# Designing a minibinder for a GntR C-terminal domain-containing protein

The target was a GntR C-terminal domain-containing protein from Phyllobacteriaceae.

Target sequence: MSMTRIMQAVAASQGSSDLFVLLRRLMDAGPTDTLLVRQIIEPQAAAAAVSNGNGADIEAIRAAHEKALNAATLHDFEHWDAVLHRSIFAATRNELLINLQDVLAAIREKPSWLRIKNKVITRAVQQKYTREHGAIVEAIAARNAQAAHDAMKLHLQSVTLDMFPQ

Starting binder sequence: DDDDDDDEDNFVFLSFLLRMLRRAASKRNLPLAQAAADSMEQAYEEIKKNGGSSPEALKAYESLIEEAEEILEELEKEQ

The predicted pose of the binder on its target:
């Protein structure tokens, strides 16, 4: 191996190591910090989805919501809830927002999150969240950016109170 | 128990890296796809070094690694 190839391999290894460290640190985020970030960015992402999403994007959002409505188990509900949020962020057509959502989604898949969700998300809470999701989806379908923002904000406030009651 | 949580945490992290790799490949971004795959290899080597993973978990991790290798191979053909 020539010295040039060795130097190129070292540079590639350094870039991968920096990415690994960053992702490890992001994945260590706790539930409280994660919900705060969601409250900051997700209402704005819902509004951006109105502005930037096309008809196919809206149909993907509706489909995910309908699947969550019809979920037979909490596990299936959680799956389609994640797809719904991912579909809303996809509709923003903003790659940075989409990447941030992928990080938030991965953090929420951790066992520590699952344990909190299993204690909190009763059938009654699941039904409440599907109604709150309905308001978000209808606002996006109606192309009402302010209503989409406000509905997502209210939903995340509801989630925060359920997960961390005062 | 705690061992099952560690296995699930590892699977979540590797799965996240694989999703990053898939998206980089869909945009034909070979440098980013390679960086994601390298991160998966680093994570898997750390998992093996630490020990304590069930045989089922190790098999699941290896399946994710194999998918990553397949995606990179196809992307390199397209370059």
């Amino acid at each position: 191996m020539s010295m040039t190839r060795i130097m190129q391999a070292v540079a590639a290894s350094q870039g991968s190591s920096d990415l690994f460290v960053l992702l490890r640190r992001l994945m260590d985020a706790g539930p409280t910090d994660t919900l705060l970030v969601r409250q900051i960015i997700e209402p704005q992402a819902a509004a951006a989805a109105v502005s930037n999403g096309n008809g196919a994007d809206i149909e993907a959002i509706r489909a995910a919501h309908e699947k969550a409505l019809n979920a037979a188990t909490l596990h299936d509900f959680e799956h389609w809830d994640a797809v719904l949020h991912r579909s809303i962020f996809a509709a923003t057509r903003n790659e940075l927002l989409i990447n941030l959502q992928d990080v938030l989604a991965a953090i929420r898949e951790k066992p520590s999150w699952l344990r909190i969700k299993n204690k909190v998300i009763t059938r009654a809470v699941q039904q409440k969240y599907t109604r709150e999701h309905g308001a978000i989806v209808e606002a996006i379908a109606a192309r009402n950016a302010q209503a989409a923002h406000d509905a997502m904000k209210l939903h995340l406030q509801s989630v925060t109170l359920d997960m961390f009651p005062q | 128990d705690d061992d099952d949580d560690d296995d699930e945490d590892n699977f979540v992290f590797l799965s996240f890296l694989l999703r990053m790799l898939r998206r980089a490949a869909s945009k034909r971004n070979l440098p980013l796809a390679q960086a994601a795959a390298d991160s998966m290899e680093q994570a898997y080597e750390e998992i093996k070094k630490n020990g304590g993973s069930s045989p089922e978990a190790l098999k699941a991790y290896e399946s994710l690694i194999e998918e990553a290798e397949e995606i990179l191979e196809e992307l390199e053909k397209e370059q």

All structures and binding effects described here were predicted by computation, not measured in a laboratory.

## Candidate 1: D9Q/V12T/R19H

Compared with the parent sequence, D9Q/V12T/R19H was predicted to reduce affinity sharply. In the binder's first helix, Asp9 had rested on target Pro111 and Val12 on target Glu109, while Arg19 formed a salt bridge with Glu109 despite lying near the target's like-charged Arg86. The variant could not be placed reliably. Histidine, shorter and mostly neutral, would replace that salt bridge poorly, but any of the changes could have been responsible.

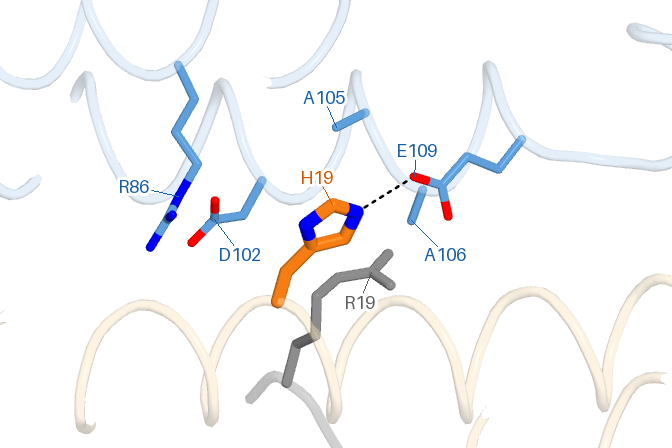
R19H near target Arg86, Asp102 and Glu109, with the old side chain gray, the new one orange and target residues blue. Throughout, dashed lines are the polar contacts of just the one model drawn; the text counts only contacts that most of the models share.

## Candidate 2: D5Y/F13W/D38N

The D5Y/F13W/D38N variant was modelled as binding about as well as the parent sequence. Binder Tyr5 replaced a salt bridge to target Arg115 with a hydrogen bond and packing. Trp13 covered the same target patch as phenylalanine had: Phe20, Leu23, Arg24 and Met27. In the second helix, Asn38 lost the aspartate's hydrogen bond to target Ser16. Contact with Phe20 shifted from that helix toward the first, so gains and losses may have cancelled.

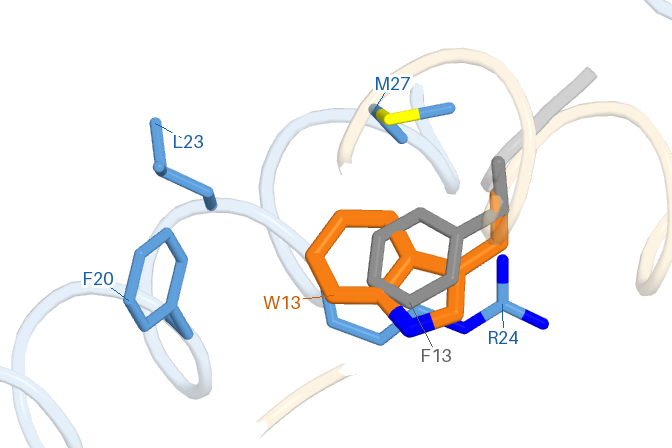
F13W beside target Phe20, Leu23, Arg24 and Met27.

## Candidate 3: D9P/L17F/E46R

Predicted engagement of the target by the D9P/L17F/E46R variant fell steeply, and no dependable pose emerged. Binder Asp9 had touched target Pro111, Leu17 had grazed target Leu23, and Glu46 had packed on target Phe20 while pairing with Arg24. Proline can disrupt a helix, phenylalanine needs more room than leucine, and arginine at 46 could repel Arg24. These possible costs could not be separated.

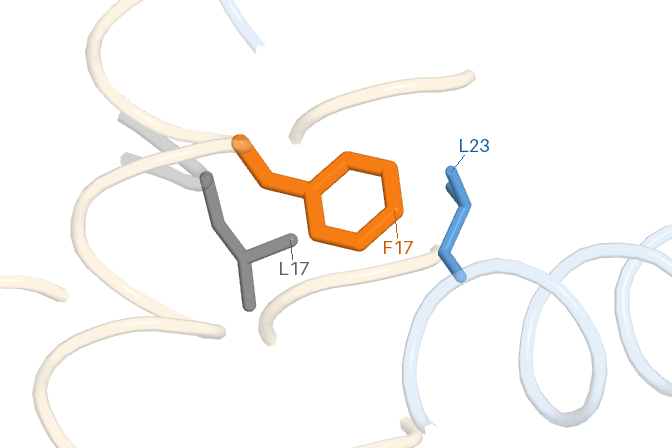
L17F beside target Leu23.

## Candidate 4: F16R/R23N/S39V

F16R/R23N/S39V in the binder weakened computed binding, leaving its placement uncertain. Binder Phe16 had lain against target Leu23, Asp102, Val103 and Ala106, a largely nonpolar site that may accommodate a charge poorly. Binder Arg23 had formed a salt bridge with Asp102 and a hydrogen bond with target Asn99, and asparagine lacks its charge and reach. Valine also removed the hydroxyl of binder Ser39, which had hydrogen-bonded to the backbone of target Ser16.

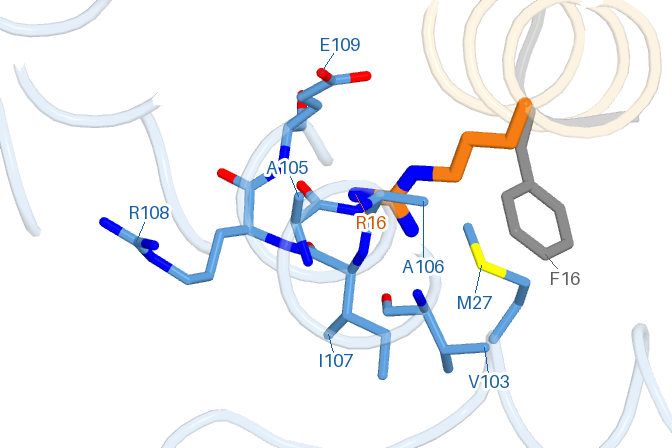
F16R, with the variant laid onto the earlier design's pose, near target Met27, Val103, Ala106 and Glu109.

## Candidate 5: K27E/A35T/E46K

In the computational screen, K27E/A35T/E46K was predicted to weaken binding greatly. Binder Lys27 had paired with target Glu95, and binder Glu46 with target Arg24, while Ala35 had only brushed the target's Ser16 and Leu19. No trustworthy pose was found. Both charge reversals could have turned attraction into repulsion, although the bulkier threonine may also have contributed.

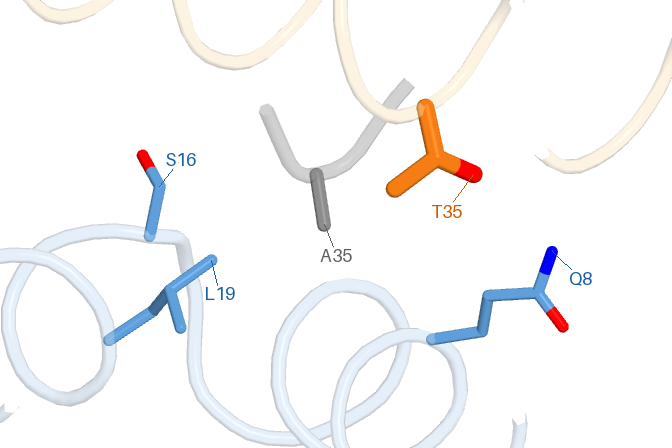
A35T near target Gln8, Ser16 and Leu19.

## Candidate 6: Q34R

Q34R was predicted to preserve the affinity of the parent sequence. Neither glutamine nor arginine at this second-helix position touched the target consistently, so the added charge apparently had no partner. Small shifts elsewhere, such as binder Ala43 meeting target Phe20, brought no net benefit. The starting design remained the parent.

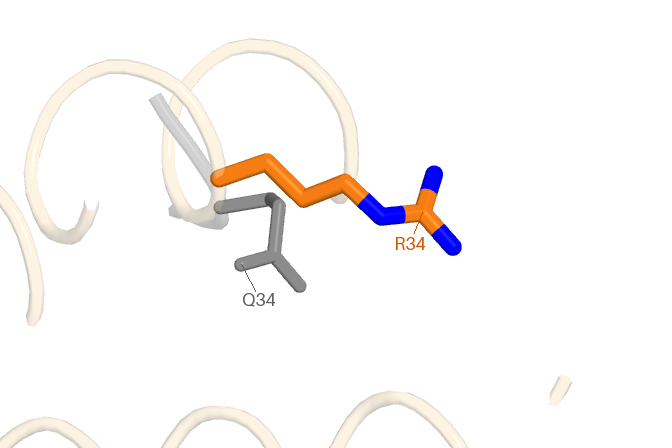
Q34R, with no target residue close enough to be drawn.

## Candidate 7: E41Y/Q42R/K48M

The E41Y/Q42R/K48M variant was predicted to be a stronger binder and became the parent sequence. All three changes lay in the second helix. Arg42 kept the glutamine's packing on target Phe20 and added a hydrogen bond to target Ser17. Tyr41 just reached target Val10, whereas glutamate had made no lasting contact, and position 48 stayed off the interface. Binder Ser39 lost its bond to target Ser16. The longer reach of arginine and the aromatic surface of tyrosine may have helped, but neither was tested alone.

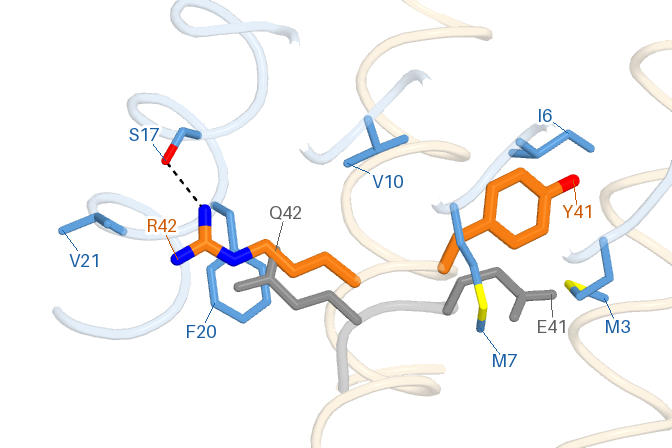
Q42R and E41Y near target Val10, Ser17 and Phe20.

## Candidate 8: F16L

Computed engagement of the target by the F16L variant intensified, and the change was carried forward. Binder Leu16 retained contact with target Asp102, Val103 and Ala106 but exchanged Leu23 for Met27. Nearby, binder Arg19 now packed against target Arg86 and Asp102, although Arg42 lost its bond to target Ser17. A compact aliphatic side chain may have fitted this site better than a ring, letting the helix settle against the target.

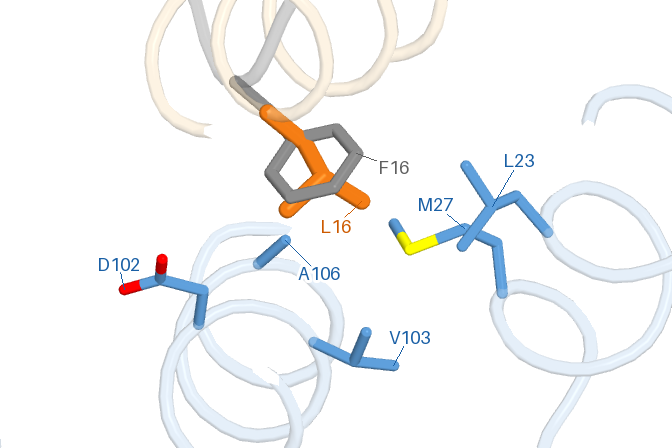
F16L among target Leu23, Met27, Asp102, Val103 and Ala106.

## Candidate 9: I65W

I65W, in the binder's third helix, left predicted binding about as it was and was not kept. Tryptophan reached target Met3 and Ile6, where isoleucine had made no persistent contact, and binder Asp38 met target Val10. Meanwhile, binder Leu16 lost contact with target Val103. More buried surface at the edge did not translate into a better design, perhaps because central packing loosened.

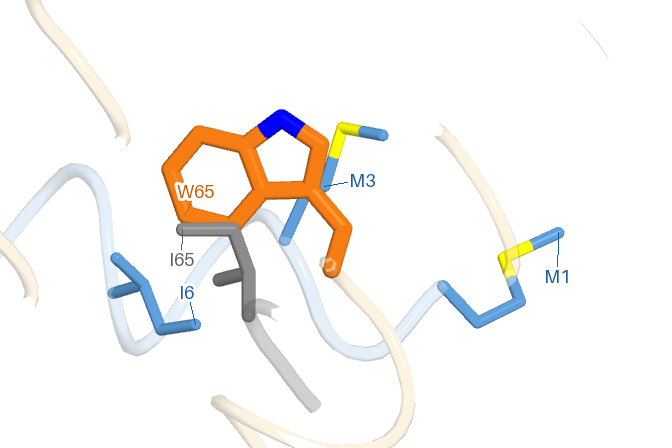
I65W near target Met1, Met3 and Ile6.

## Candidate 10: L16M

In the screen, L16M was predicted to weaken binding, so leucine stayed. Binder Met16 still touched target Met27, Val103 and Ala106, and it traded Asp102 for Leu23. Being nonpolar was apparently not enough here. Branched leucine may have matched the site better than flexible methionine, which gives up more freedom on binding.

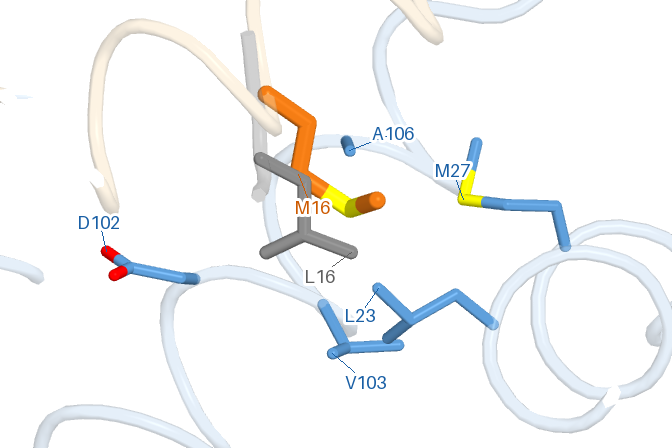
L16M among target Leu23, Met27, Asp102, Val103 and Ala106.

## Candidate 11: D38N

D38N was predicted to maintain the affinity of the parent sequence and was not adopted. Binder Asp38 had packed against target Ser13 and Ser16, which asparagine only skimmed. As in candidate 2, removing this charge made little apparent difference, consistent with neighbors that were polar but uncharged.

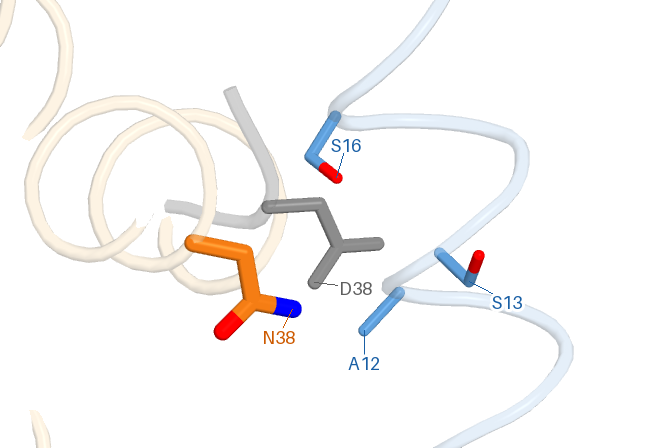
D38N near target Ala12, Ser13 and Ser16.

## Candidate 12: E8R

The E8R variant was modelled as a stronger binder and replaced the parent sequence. Glu8, early in the binder's first helix, had simply packed on target Pro111. Arginine kept that contact, reached target Leu114, and formed both a salt bridge with target Glu109 and a hydrogen bond to its backbone. The gain plausibly came from offering this acidic neighbor a long, positively charged hydrogen-bond donor.

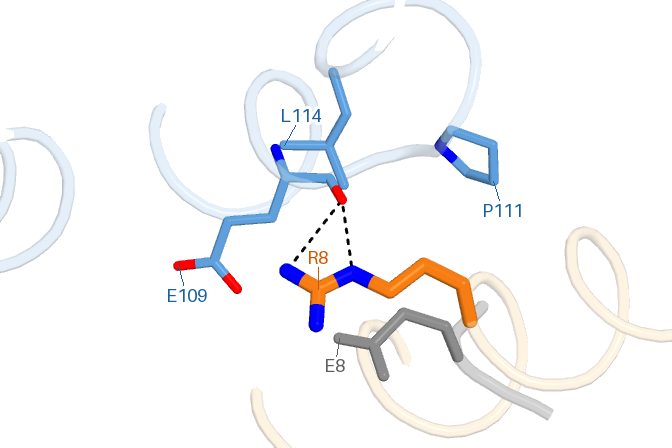
E8R beside target Glu109, Pro111 and Leu114.

## Candidate 13: K27N/E45S/E69P

Predicted engagement by the K27N/E45S/E69P variant increased, and all three changes entered the parent sequence. Binder Asn27 hydrogen-bonded to target Glu95 in place of the lysine's salt bridge. Ser45 lightly touched target Val10, where glutamate had made no regular contact. In the third helix, Pro69 packed on target Met1, whereas Glu69 had met Ile6. Binder Tyr41 and Ile65 also gained packing on target Ala9 and Ile6, respectively. Removing two glutamates may have eased the approach to this nonpolar stretch, though no single change could be credited.

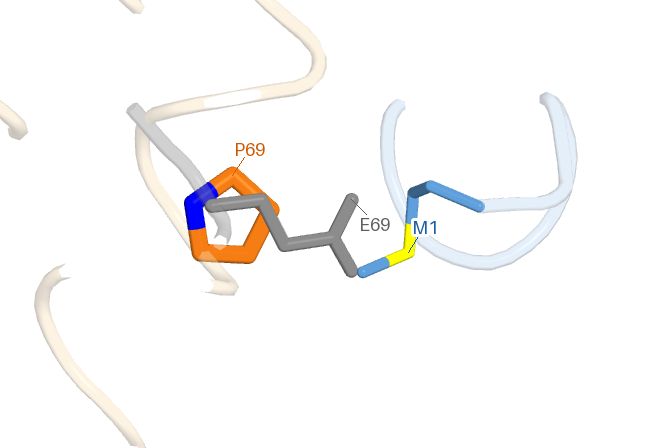
E69P near target Met1, with the old binder laid onto the new pose.

## Candidate 14: D9I

D9I in the binder left computed binding essentially unchanged and was set aside. Isoleucine packed on target Pro111 just as aspartate had. The position therefore seemed not to need a charge, which suggested that losing Asp9's charge alone did not explain candidates 1 and 3.

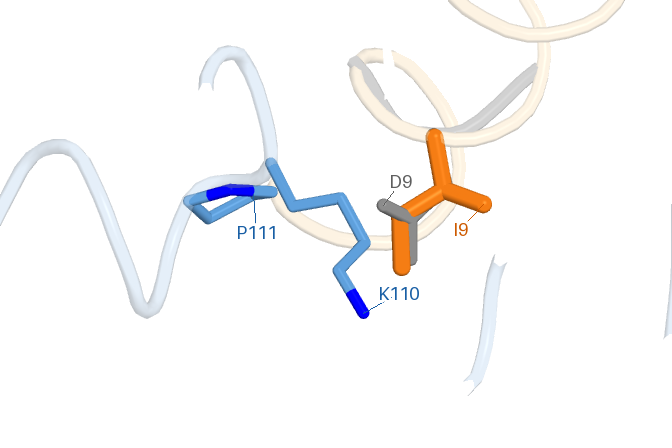
D9I near target Lys110 and Pro111.

## Candidate 15: A35I

In the screen, A35I was predicted to weaken binding and was dropped. Binder Ile35 packed on target Leu19 as alanine had, but Ser39, a helical turn away, lost its hydrogen bond to the backbone of target Phe20. The larger, beta-branched side chain may have displaced the helix. Threonine in candidate 5 was also beta-branched, although its own effect was not isolated.

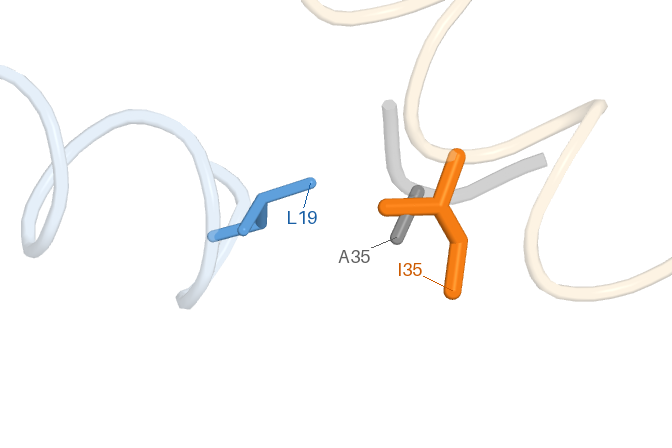
A35I beside target Leu19.

## The resulting design

The best design was candidate 13, which carried E8R/F16L/K27N/E41Y/Q42R/E45S/K48M/E69P. It was predicted to bind far better than the starting design, with a confidently modelled interface.

Final binder sequence: DDDDDDDRDNFVFLSLLLRMLRRAASNRNLPLAQAAADSMYRAYSEIMKNGGSSPEALKAYESLIEEAPEILEELEKEQ

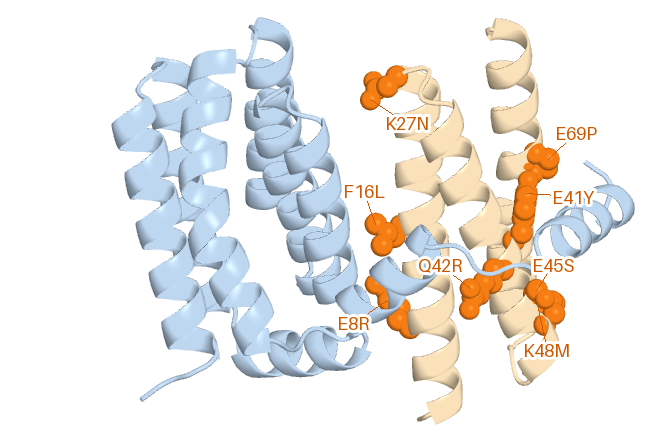
The whole final complex, with the target pale blue, the binder pale orange and side chains that differ from the start shown as orange spheres.

## What the predictions favored

The modelled interface centered on nonpolar packing by the binder's first helix. An aromatic residue at 13 covered target Phe20, Leu23, Arg24 and Met27, and leucine was preferred at 16, against target Val103 and Ala106. Polar residues flanked this core. Binder Arg8 hydrogen-bonded to the backbone of target Glu109, Arg23 engaged target Asn99 and Asp102, and Asn27 bonded to target Glu95.

In the second helix, the predictions favored a small residue at 35, with Ser39 hydrogen-bonding beside target Phe20 and Glu46 pairing with target Arg24. Binder Tyr41 and Arg42 packed on target Val10 and Phe20, respectively, and third-helix Ile65 and Pro69 met target Ile6 and Met1. Of these last four, all but Ile65 arrived in groups, so their individual value remained uncertain.

The clearest changes to avoid were methionine at 16 and isoleucine at 35. Combined changes also argued, less directly, against a negative charge at 27, a positive charge at 16 or 46, and the loss of Arg19 or Arg23. Changes tested alone at 9, 34, 38 and 65 brought no predicted gain.